Q: What chemical problem does this site pose for an antibody?

A: The target, a STAS domain-containing protein from Mycobacteriaceae, presents helices and strands where greasy side chains lie among charged ones. A binder must cover the hydrophobic surface without stranding polar groups away from water. Every structure and binding outcome here is computed, not measured.

Q: The target sequence is: MTTEELNPEAVRIAVAGDLDASNHDQFADYVWRRTAECRRLVLDLRGLEFFSTAGINAIAAIDGWCAEAGIEWTLLANPMVTRVLQICDEHPGTAAASV

The starting antibody Fv, numbered sequentially along each chain, is: VH: EVQLVESGPGLVKPSETLSLTCTVSRFSLRRYLWTWIRQPPGKGLEWIGGILNSGRTYYSSWAKSRVTISVDTSKNQFSLKLSSVTAADTAVYYCARGFPFGLPGSAGLDLWGQGTLVTVSS VL: DIQMTQSPSSLSASVGDRVTITCQSIKSSEYFSVGWYQQKPGKAPKLLIYEASNLESGVPSRFSGSGSGTDFTLTISSLQPEDFATYYCAGSDISNNVLTFGQGTKVEIK

Backbone model:
Amino acid sequence: MTTEELNPEAVRIAVAGDLDASNHDQFADYVWRRTAECRRLVLDLRGLEFFSTAGINAIAAIDGWCAEAGIEWTLLANPMVTRVLQICDEHPGTAAASV
Amino acid sequence: EVQLVESGPGLVKPSETLSLTCTVSRFSLRRYLWTWIRQPPGKGLEWIGGILNSGRTYYSSWAKSRVTISVDTSKNQFSLKLSSVTAADTAVYYCARGFPFGLPGSAGLDLWGQGTLVTVSS
Amino acid sequence: DIQMTQSPSSLSASVGDRVTITCQSIKSSEYFSVGWYQQKPGKAPKLLIYEASNLESGVPSRFSGSGSGTDFTLTISSLQPEDFATYYCAGSDISNNVLTFGQGTKVEIK
């Protein structure tokens, strides 16, 4: 995981490799610590090779923090990540199981 | 599968308010950008603005003074109000959805309604 | 708001031709990029390409996107009869939270 300060108010966090049940808590903690003083976050997941439902829960937690802290954030995703997020939204049984 | 349908009056008088609703077959718990776009007959697409599930809005520069976008997640709807209309506001109005967790600056609009024509005429 | 300029405004080509459409902005930022849309008469636009080069699910592989900075390109490697349509780029920039469409390019099959 890498962090790039875009300007005094904005942070980009880039992640490569896998995001799954084994590391989703570490990923969420990393994002939390790096965004304490920012107003904007770009979460760049374009380098991910694997993305599971545990990763979805981590992203949902990040969304909740950003909303509470007034941080405007966006996701940059590759086709695999985008597809996984869309499938979980479109299949209620999958979404219910993953929560 | 999620679908978007625009609804509202097809005819609006000059100086009045154009009011449209987009009904979404199923709102997600995930954050999306819900978007309005218009297209005057025979012309190009024009982005109006969008709204997040939270109610935060984004507008094109021309829309800021005349447009209000709102959302009601309990009804699976978001709405457009455009005030003080003229003949120049005659267009097909589309609603659309971006990718999960997108903003106007990073979202692709992957899901569109069929569009509804609104004519401004006396 | 960012201005997007598409070129050409219209073109005619034969089935099998390689077609190239360009889209320029007068301003770039670190995360400025474009999406490409196809619109057939009487239909809503359809997303083809997002983030400059990512092919949307279900879009034929003859469509591709490239470019960065201020210059972006949509390519149809071998034009098919069903590709008759108007194509739009849409510029997006995280800094400004604004989406802006180009004026469109009408592709006519000879």
């Amino acid at each position: 995981m890498t962090t790039e300060e875009l300007n005094p108010e904005a942070v980009r966090i880039a992640v490569a490799g896998d995001l799954d049940a084994s590391n989703h808590d570490q990923f969420a903690d990393y994002v939390w610590r790096r965004t304490a003083e920012c107003r904007r976050l770009v979460l760049d997941l374009r380098g991910l090779e694997f993305f599971s439902t545990a990763g979805i829960n981590a992203i949902a937690a990040i969304d909740g923090w950003c909303a509470e802290a007034g941080i405007e954030w966006t996701l940059l995703a590759n086709p695999m990540v985008t597809r996984v997020l869309q499938i979980c939204d479109e299949h209620p049984g999958t979404a219910a199981a993953s929560v | 599968e999620v679908q978007l349908v625009e609804s509202g009056p097809g005819l609006v008088k000059p100086s009045e308010t154009l009011s449209l609703t987009c009904t979404v077959s199923r709102f997600s718990l995930r954050r999306y950008l819900w978007t309005w776009i218009r297209q005057p007959p025979g012309k190009g697409l024009e982005w109006i603005g969008g709204i997040l599930n939270s109610g935060r809005t984004y507008y094109s520069s021309w829309a800021k003074s005349r447009v209000t976008i709102s959302v009601d997640t309990s009804k699976n709807q978001f709405s457009l109000k455009l005030s003080s209309v003229t003949a120049a506001d005659t267009a097909v109005y589309y609603c659309a959805r971006g990718f999960p967790f997108g903003l106007p600056g990073s979202a692709g609009l992957d899901l569109w309604g069929q569009g509804t024509l609104v004519t401004v005429s006396s | 708001d960012i201005q997007m300029t598409q070129s050409p405004s219209s073109l005619s080509a034969s089935v099998g031709d390689r077609v190239t459409i360009t889209c320029q902005s007068i301003k770039s930022s670190e995360y400025f990029s474009v999406g490409w849309y196809q619109q057939k008469p009487g239909k809503a636009p359809k997303l083809l390409i997002y983030e400059a080069s990512n092919l949307e699910s279900g879009v034929p592989s003859r469509f591709s996107g490239s470019g960065s900075g201020t210059d972006f390109t949509l390519t149809i490697s071998s034009l098919q009869p069903e590709d008759f349509a108007t194509y739009y780029c849409a510029g997006s920039d995280i800094s400004n939270n604004v989406l802006t469409f180009g004026q469109g390019t009408k592709v006519e099959i000879k």

What happens with heavy-chain Tyr32Phe and light-chain Ile94Arg?

A: Tyr32 hydrogen-bonds to the target's Asp89. Ile94 rests on target Val42 and Thr74, its backbone bonding to Arg40. The mutant scores far below the starting design, with no reliable placement. Losing the hydroxyl could be responsible, as could bringing a positive charge near Arg40.

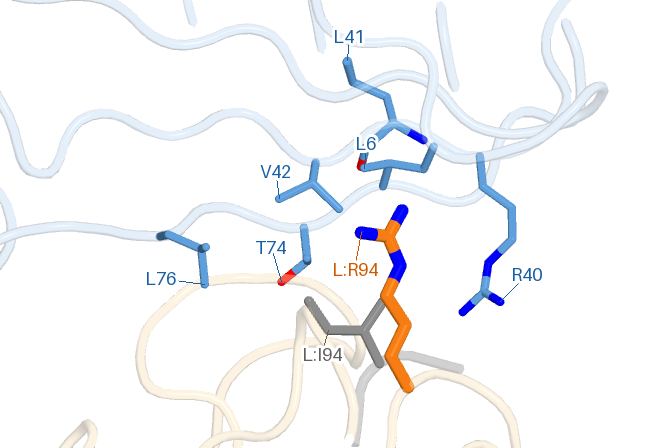
Light-chain Ile94Arg is overlaid on the earlier pose near Arg40, Val42 and Thr74, with the old side chain gray, the new orange and target residues blue. Only one of the repeated predictions is pictured each time, with dashes for its possible hydrogen bonds; the text goes by what most predictions agree on, which may be fewer bonds.

Q: What about heavy-chain Tyr32Gln with Phe99Tyr?

A: Tyr32 lies against Asp89, and Phe99 against the target's Thr82. This pair ranks far lower than the start. Its pose is too uncertain to interpret, though glutamine may be a poor substitute for a ring that both packs and hydrogen-bonds.

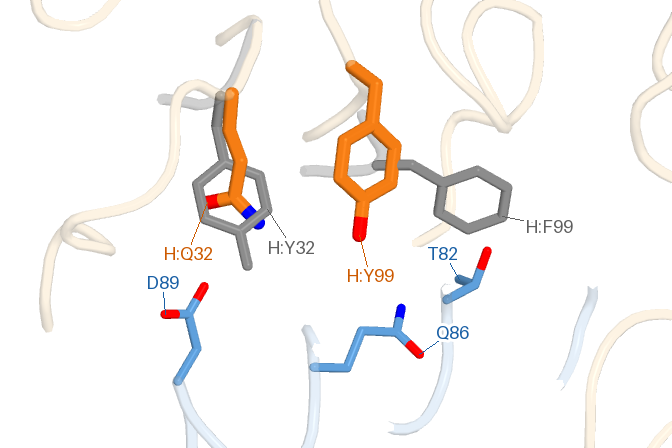
Heavy-chain Phe99Tyr and Tyr32Gln are overlaid on the earlier pose near Thr82, Gln86 and Asp89.

Q: And heavy-chain Ser28Tyr, Pro100Met and Phe101Met?

A: Ser28 hydrogen-bonds to Asp89, Pro100 touches target Leu85 and Gln86, and Phe101 nestles among target Ile59, Asp63, Trp73, Leu75 and Leu85. The result is far below the start, without a dependable pose. Flexible methionines plausibly fit worse than the rigid rings they replace in CDR-H3.

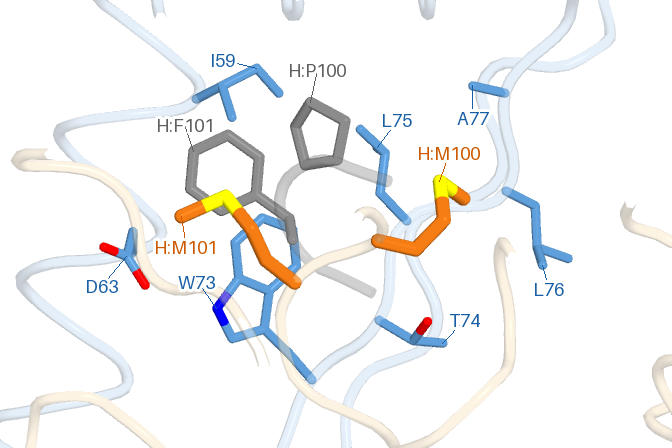
Heavy-chain Phe101Met and Pro100Met are shown with Ile59, Asp63, Trp73 and Leu75.

Q: How do heavy-chain Arg30Phe and light-chain Ser95Gly fare?

A: Arg30 forms a salt bridge with Asp89, and the backbone of Ser95 bonds to Arg40. The mutant ranks far higher and becomes the current lead. Phe30 reaches the target's Ile56, Leu85, Cys88 and Asp89, while heavy-chain Arg26 takes over the salt bridge. Gly95 keeps the backbone bond. The likely gain is hydrophobic burial with the charge pairing preserved, though the substitutions come together.

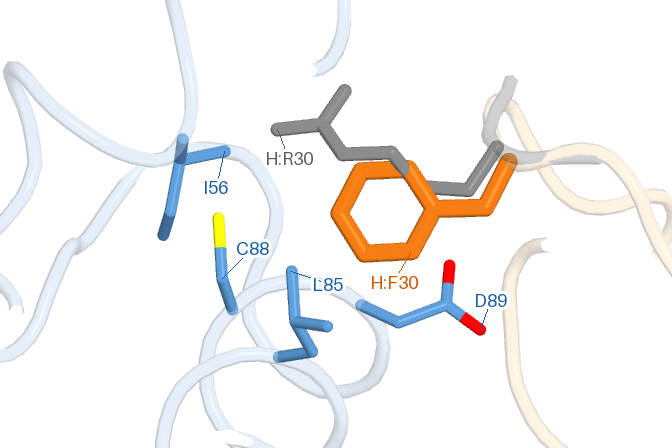
Heavy-chain Arg30Phe is shown with Ile56, Leu85, Cys88 and Asp89.

Q: What follows from heavy-chain Arg31Leu and light-chain Ile94Tyr?

A: Arg31 pairs with Asp63, lies against Trp73 and bonds to its backbone. Ile94 covers Val42 and Thr74. This mutant falls far below the current lead and cannot be placed with confidence. Leucine offers none of arginine's polar interactions, and tyrosine may be too bulky for position 94.

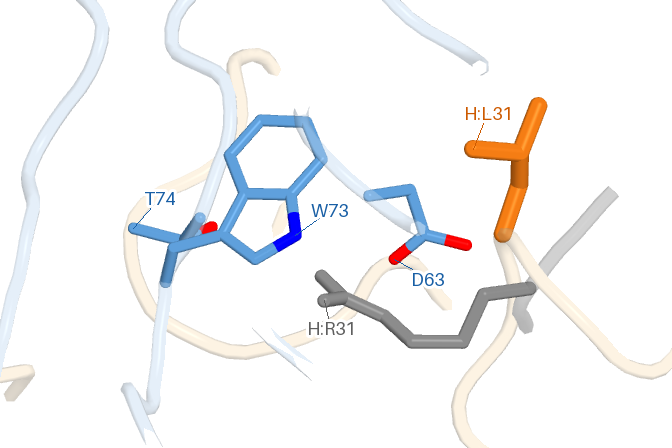
Heavy-chain Arg31Leu is overlaid on the earlier pose near Asp63, Trp73 and Thr74.

Q: What about heavy-chain Asp110Pro with light-chain Tyr31Phe?

A: Asp110 hydrogen-bonds to Gln86. In the current lead, Tyr31 bonds to target Glu4 and Arg12 and touches Leu6 and Val42. The mutant scores above that lead and replaces it. Phe31 lies against Leu6, Arg12 and target Leu76, Pro110 has no persistent contact, and light-chain Gly95 loses its bond to Arg40. Several hydrogen bonds therefore seem dispensable. The plain ring may suit this patch, or proline may steady CDR-H3.

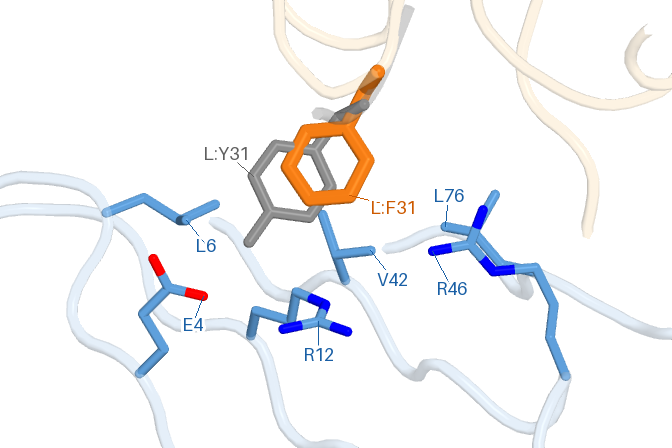
Light-chain Tyr31Phe is shown with Glu4, Leu6, Arg12, Val42 and Leu76.

Q: And heavy-chain Tyr58Leu with light-chain Tyr50Phe and Ser57Asp?

A: Tyr58 hydrogen-bonds to and lies against the target's Glu72, Tyr50 touches target Pro79, and Ser57 has no lasting contact. The combination ranks lower than the current lead. Phe50 stays on Pro79 and Asp57 gains a salt bridge to target Arg83, but Leu58 leaves Glu72, and heavy-chain Ser106 loses its bond to Thr74. The new charge pair apparently cannot repay those losses.

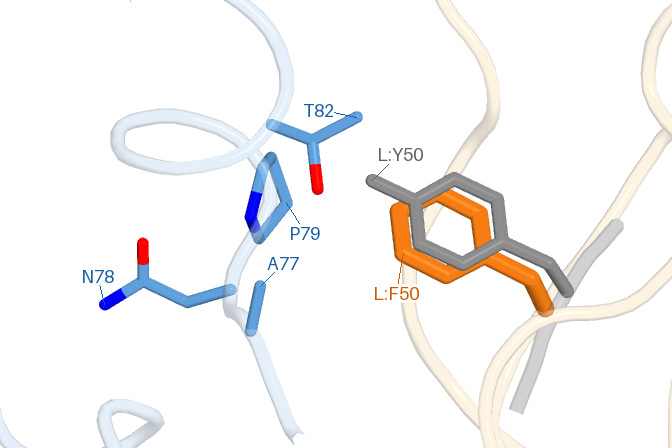
Light-chain Tyr50Phe is shown with Ala77, Asn78, Pro79 and Thr82.

Q: What do heavy-chain Phe30Pro and Arg56Lys do?

A: Phe30 covers the patch around Ile56 and Leu85, and Arg56 forms a salt bridge with Glu72. Together the substitutions score far below the current lead. Pro30 only grazes Asp89, Lys56 scarcely reaches Glu72, and light-chain Ile94 loses Arg40 and Val42. Proline probably leaves the hydrophobic patch uncovered and may distort the loop.

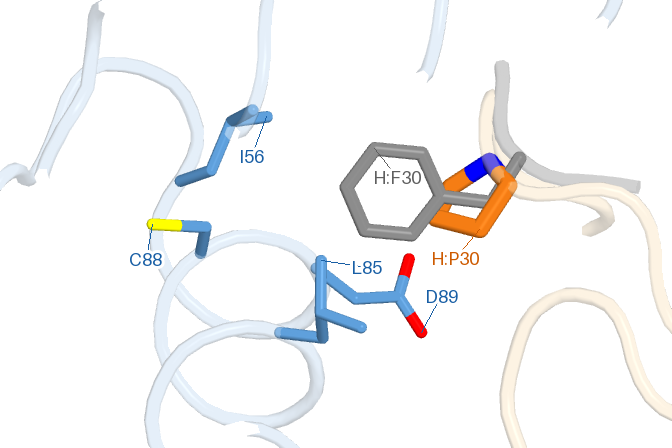
Heavy-chain Phe30Pro is shown with Ile56, Leu85, Cys88 and Asp89.

Q: How about heavy-chain Tyr32Leu and Leu103Val with light-chain Tyr50Gly?

A: Tyr32 engages Asp89 and Tyr50 meets Pro79. Leu103 lies along Glu72, Trp73 and Thr74, with a backbone bond to Thr74. The mutant ranks far lower. Leu32 and Gly50 disengage, and Val103 retains only the backbone bond. Smaller side chains likely sacrifice too much packing, despite new contacts elsewhere.

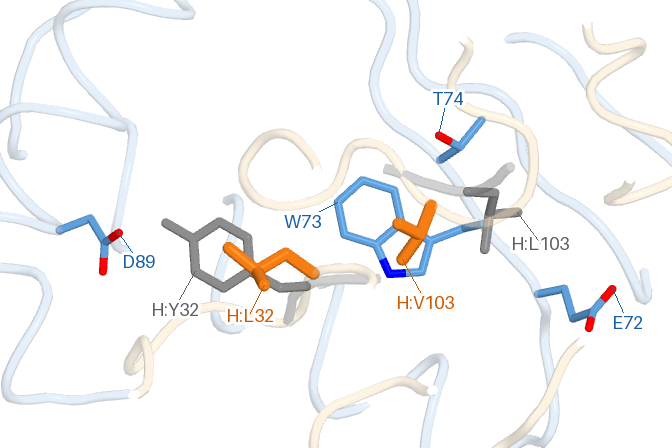
Heavy-chain Leu103Val and Tyr32Leu are shown with Glu72, Trp73, Thr74 and Asp89.

Q: What if heavy-chain Arg56Lys comes with light-chain Gly95Ser?

A: Arg56 pairs with Glu72, while Gly95 just brushes Arg40. The mutant scores about level with the current lead, which stays. Lys56 gives up the salt bridge, and Ser95 remains marginal. This suggests the bridge is expendable, and points to position 30 as the main cause of both the earlier gain with phenylalanine and the drop with proline.

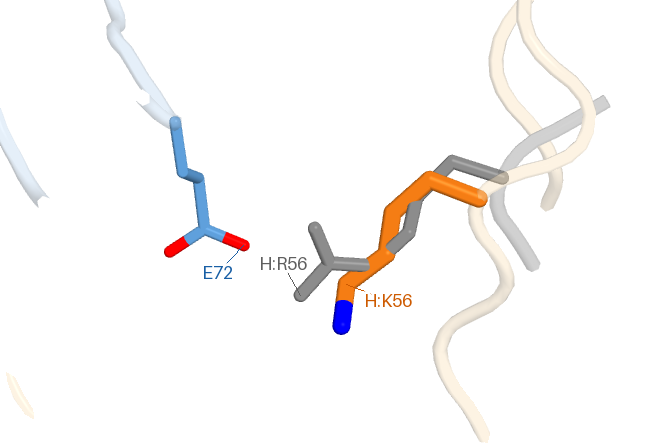
Heavy-chain Arg56Lys is shown with Glu72.

Q: What about heavy-chain Gly102Thr and Ser106Thr with light-chain Gly95Tyr?

A: Gly102 skims Thr74, Ser106 hydrogen-bonds to it, and Gly95 hardly meets Arg40. This mutant ranks higher and is carried forward as the current lead. Thr106 keeps the bond and adds packing against Leu76, plausibly through its extra methyl. Thr102 and Tyr95 make only glancing contacts. Heavy-chain Phe101 regains Leu85 but loses a backbone bond to Thr74. No single substitution can be credited.

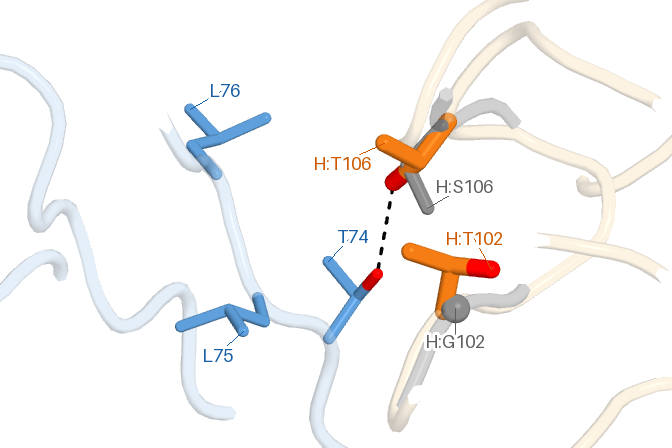
Heavy-chain Ser106Thr and Gly102Thr are shown with Thr74, Leu75 and Leu76.

Q: And heavy-chain Thr102Gly, Thr106Ser and Pro110Ala?

A: Thr102 lightly touches Thr74 and Leu75, Thr106 engages Thr74 and Leu76, and Pro110 grazes Gln86. The score drops below the current lead's. Ser106 keeps its hydrogen bond but loses Leu76, and light-chain Ile94 slips off Thr74 and Leu76. That fits a packing role for the threonines, although losing proline may also matter.

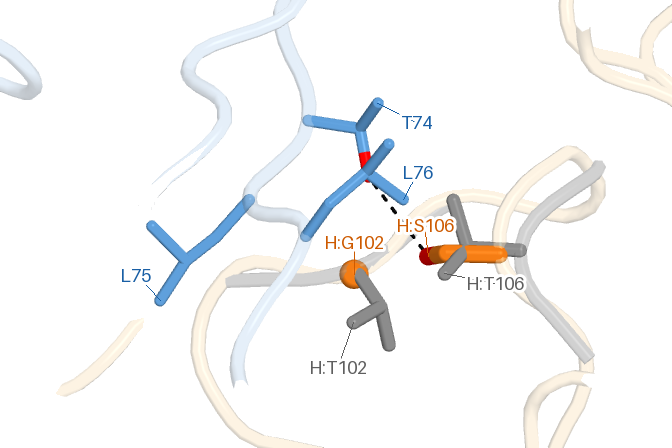
Heavy-chain Thr106Ser and Thr102Gly are shown with Thr74, Leu75 and Leu76.

Q: How does heavy-chain Phe101Leu fare with light-chain Phe31Tyr and Tyr95Ser?

A: Phe101 fills the hollow between Ile59, Trp73, Leu75 and Leu85. Phe31 covers Leu6, Arg12 and Leu76, and Tyr95 is peripheral. The mutant ranks lower. Leu101 keeps Trp73, Leu75 and the backbone bond to Leu75 but loses Ile59, Asp63 and Leu85, so it probably underfills the hollow. Tyr31 trades Leu76 for a bond to Glu4, and heavy-chain Arg26 loses its salt bridge.

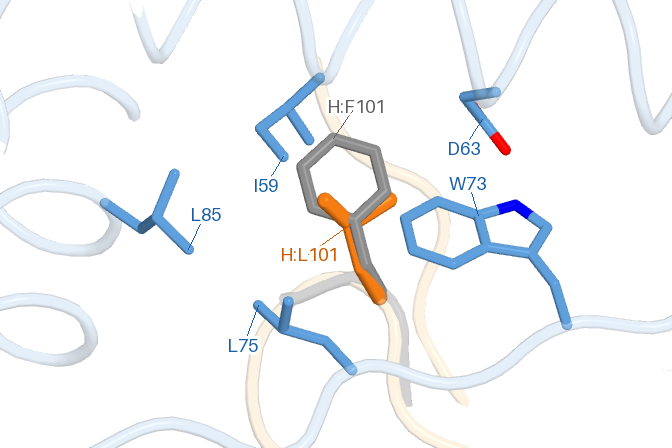
Heavy-chain Phe101Leu is shown with Ile59, Asp63, Trp73, Leu75 and Leu85.

Q: What comes of heavy-chain Arg31Gln and light-chain Phe31Leu?

A: Arg31 holds Asp63 and Trp73, while Phe31 spans Leu6, Arg12 and Leu76. The pair scores below the current lead. Neutral Gln31 only brushes Asp63, and Leu31 touches Leu6 and Val42 while losing Arg12 and Leu76. Both the missing charge and the missing ring could contribute.

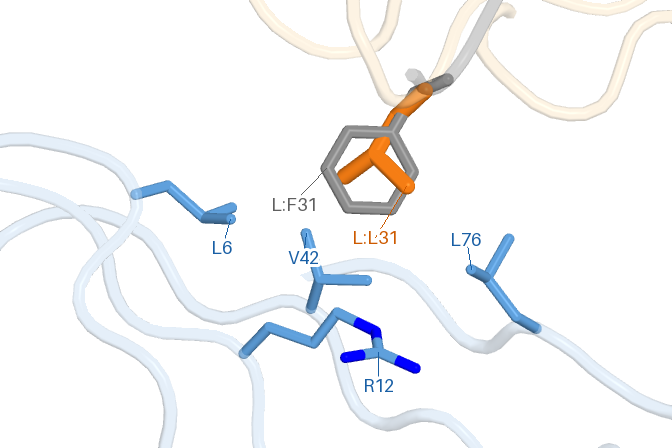
Light-chain Phe31Leu is shown with Leu6, Arg12, Val42 and Leu76.

Q: And heavy-chain Pro100Phe with light-chain Phe31Met?

A: Pro100 rests on Leu85, and Phe31 on Leu6, Arg12 and Leu76. This mutant ranks far lower. Phe100 reaches Thr82, Leu85 and Gln86, but neighboring Phe101 loses Leu85. Met31 settles on Arg12 and Val42, and light-chain Ile94 loses Thr74 and Leu76. The added bulk may disturb the loop, while methionine seems to cover its patch poorly.

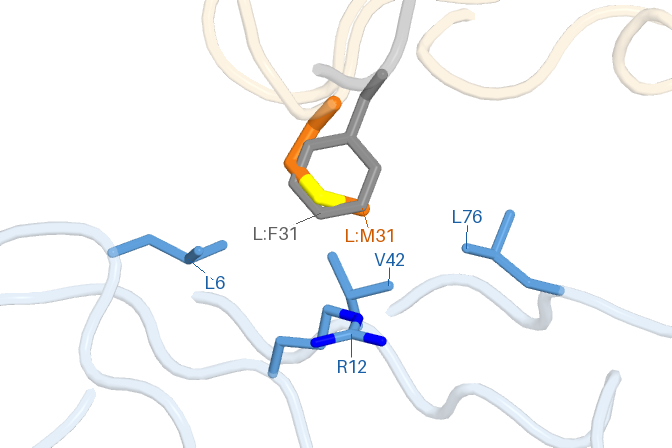
Light-chain Phe31Met is shown with Leu6, Arg12, Val42 and Leu76.

Q: Which design ranks highest overall?

A: It is the current lead, which carries heavy-chain Arg30Phe, Gly102Thr, Ser106Thr and Asp110Pro with light-chain Tyr31Phe and Ser95Tyr. It scores far above the start, and its predicted interface is confident.

Its sequence is: VH: EVQLVESGPGLVKPSETLSLTCTVSRFSLFRYLWTWIRQPPGKGLEWIGGILNSGRTYYSSWAKSRVTISVDTSKNQFSLKLSSVTAADTAVYYCARGFPFTLPGTAGLPLWGQGTLVTVSS VL: DIQMTQSPSSLSASVGDRVTITCQSIKSSEFFSVGWYQQKPGKAPKLLIYEASNLESGVPSRFSGSGSGTDFTLTISSLQPEDFATYYCAGSDIYNNVLTFGQGTKVEIK

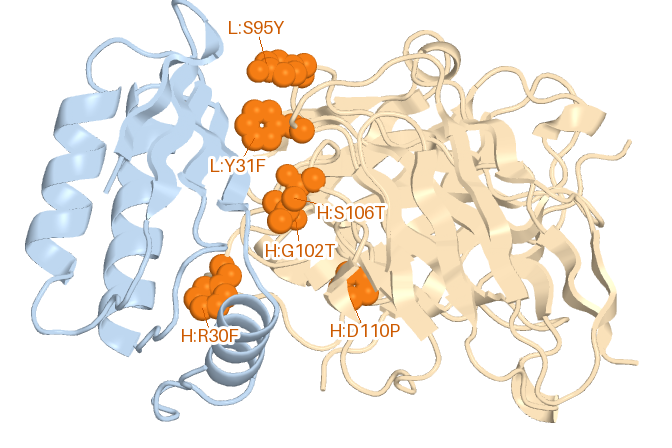
The whole final complex has the target in pale blue, the binder in pale orange and side chains that differ from the start as orange spheres.

Q: What does this target want from a binder?

A: The predictions favor phenylalanine on its hydrophobic patches: heavy-chain 101 in the hollow by Trp73 and Leu75, heavy-chain 30 over Ile56 and Leu85, and light-chain 31 over Leu6 and Leu76. Heavy-chain Pro100, Leu103 and Thr106 and light-chain Ile94 complete the packing.

They also favor partners for the target's acids, all on the heavy chain: Arg31 for Asp63, Tyr58 for Glu72, and Arg26, Ser28 and Tyr32 for Asp89.

The modelled results argue against shrinking the aromatic anchors, neutralizing heavy-chain Arg31, replacing heavy-chain Tyr32, or enlarging heavy-chain Pro100 or light-chain Ile94. Because the substitutions come in groups, each of these preferences is an inference.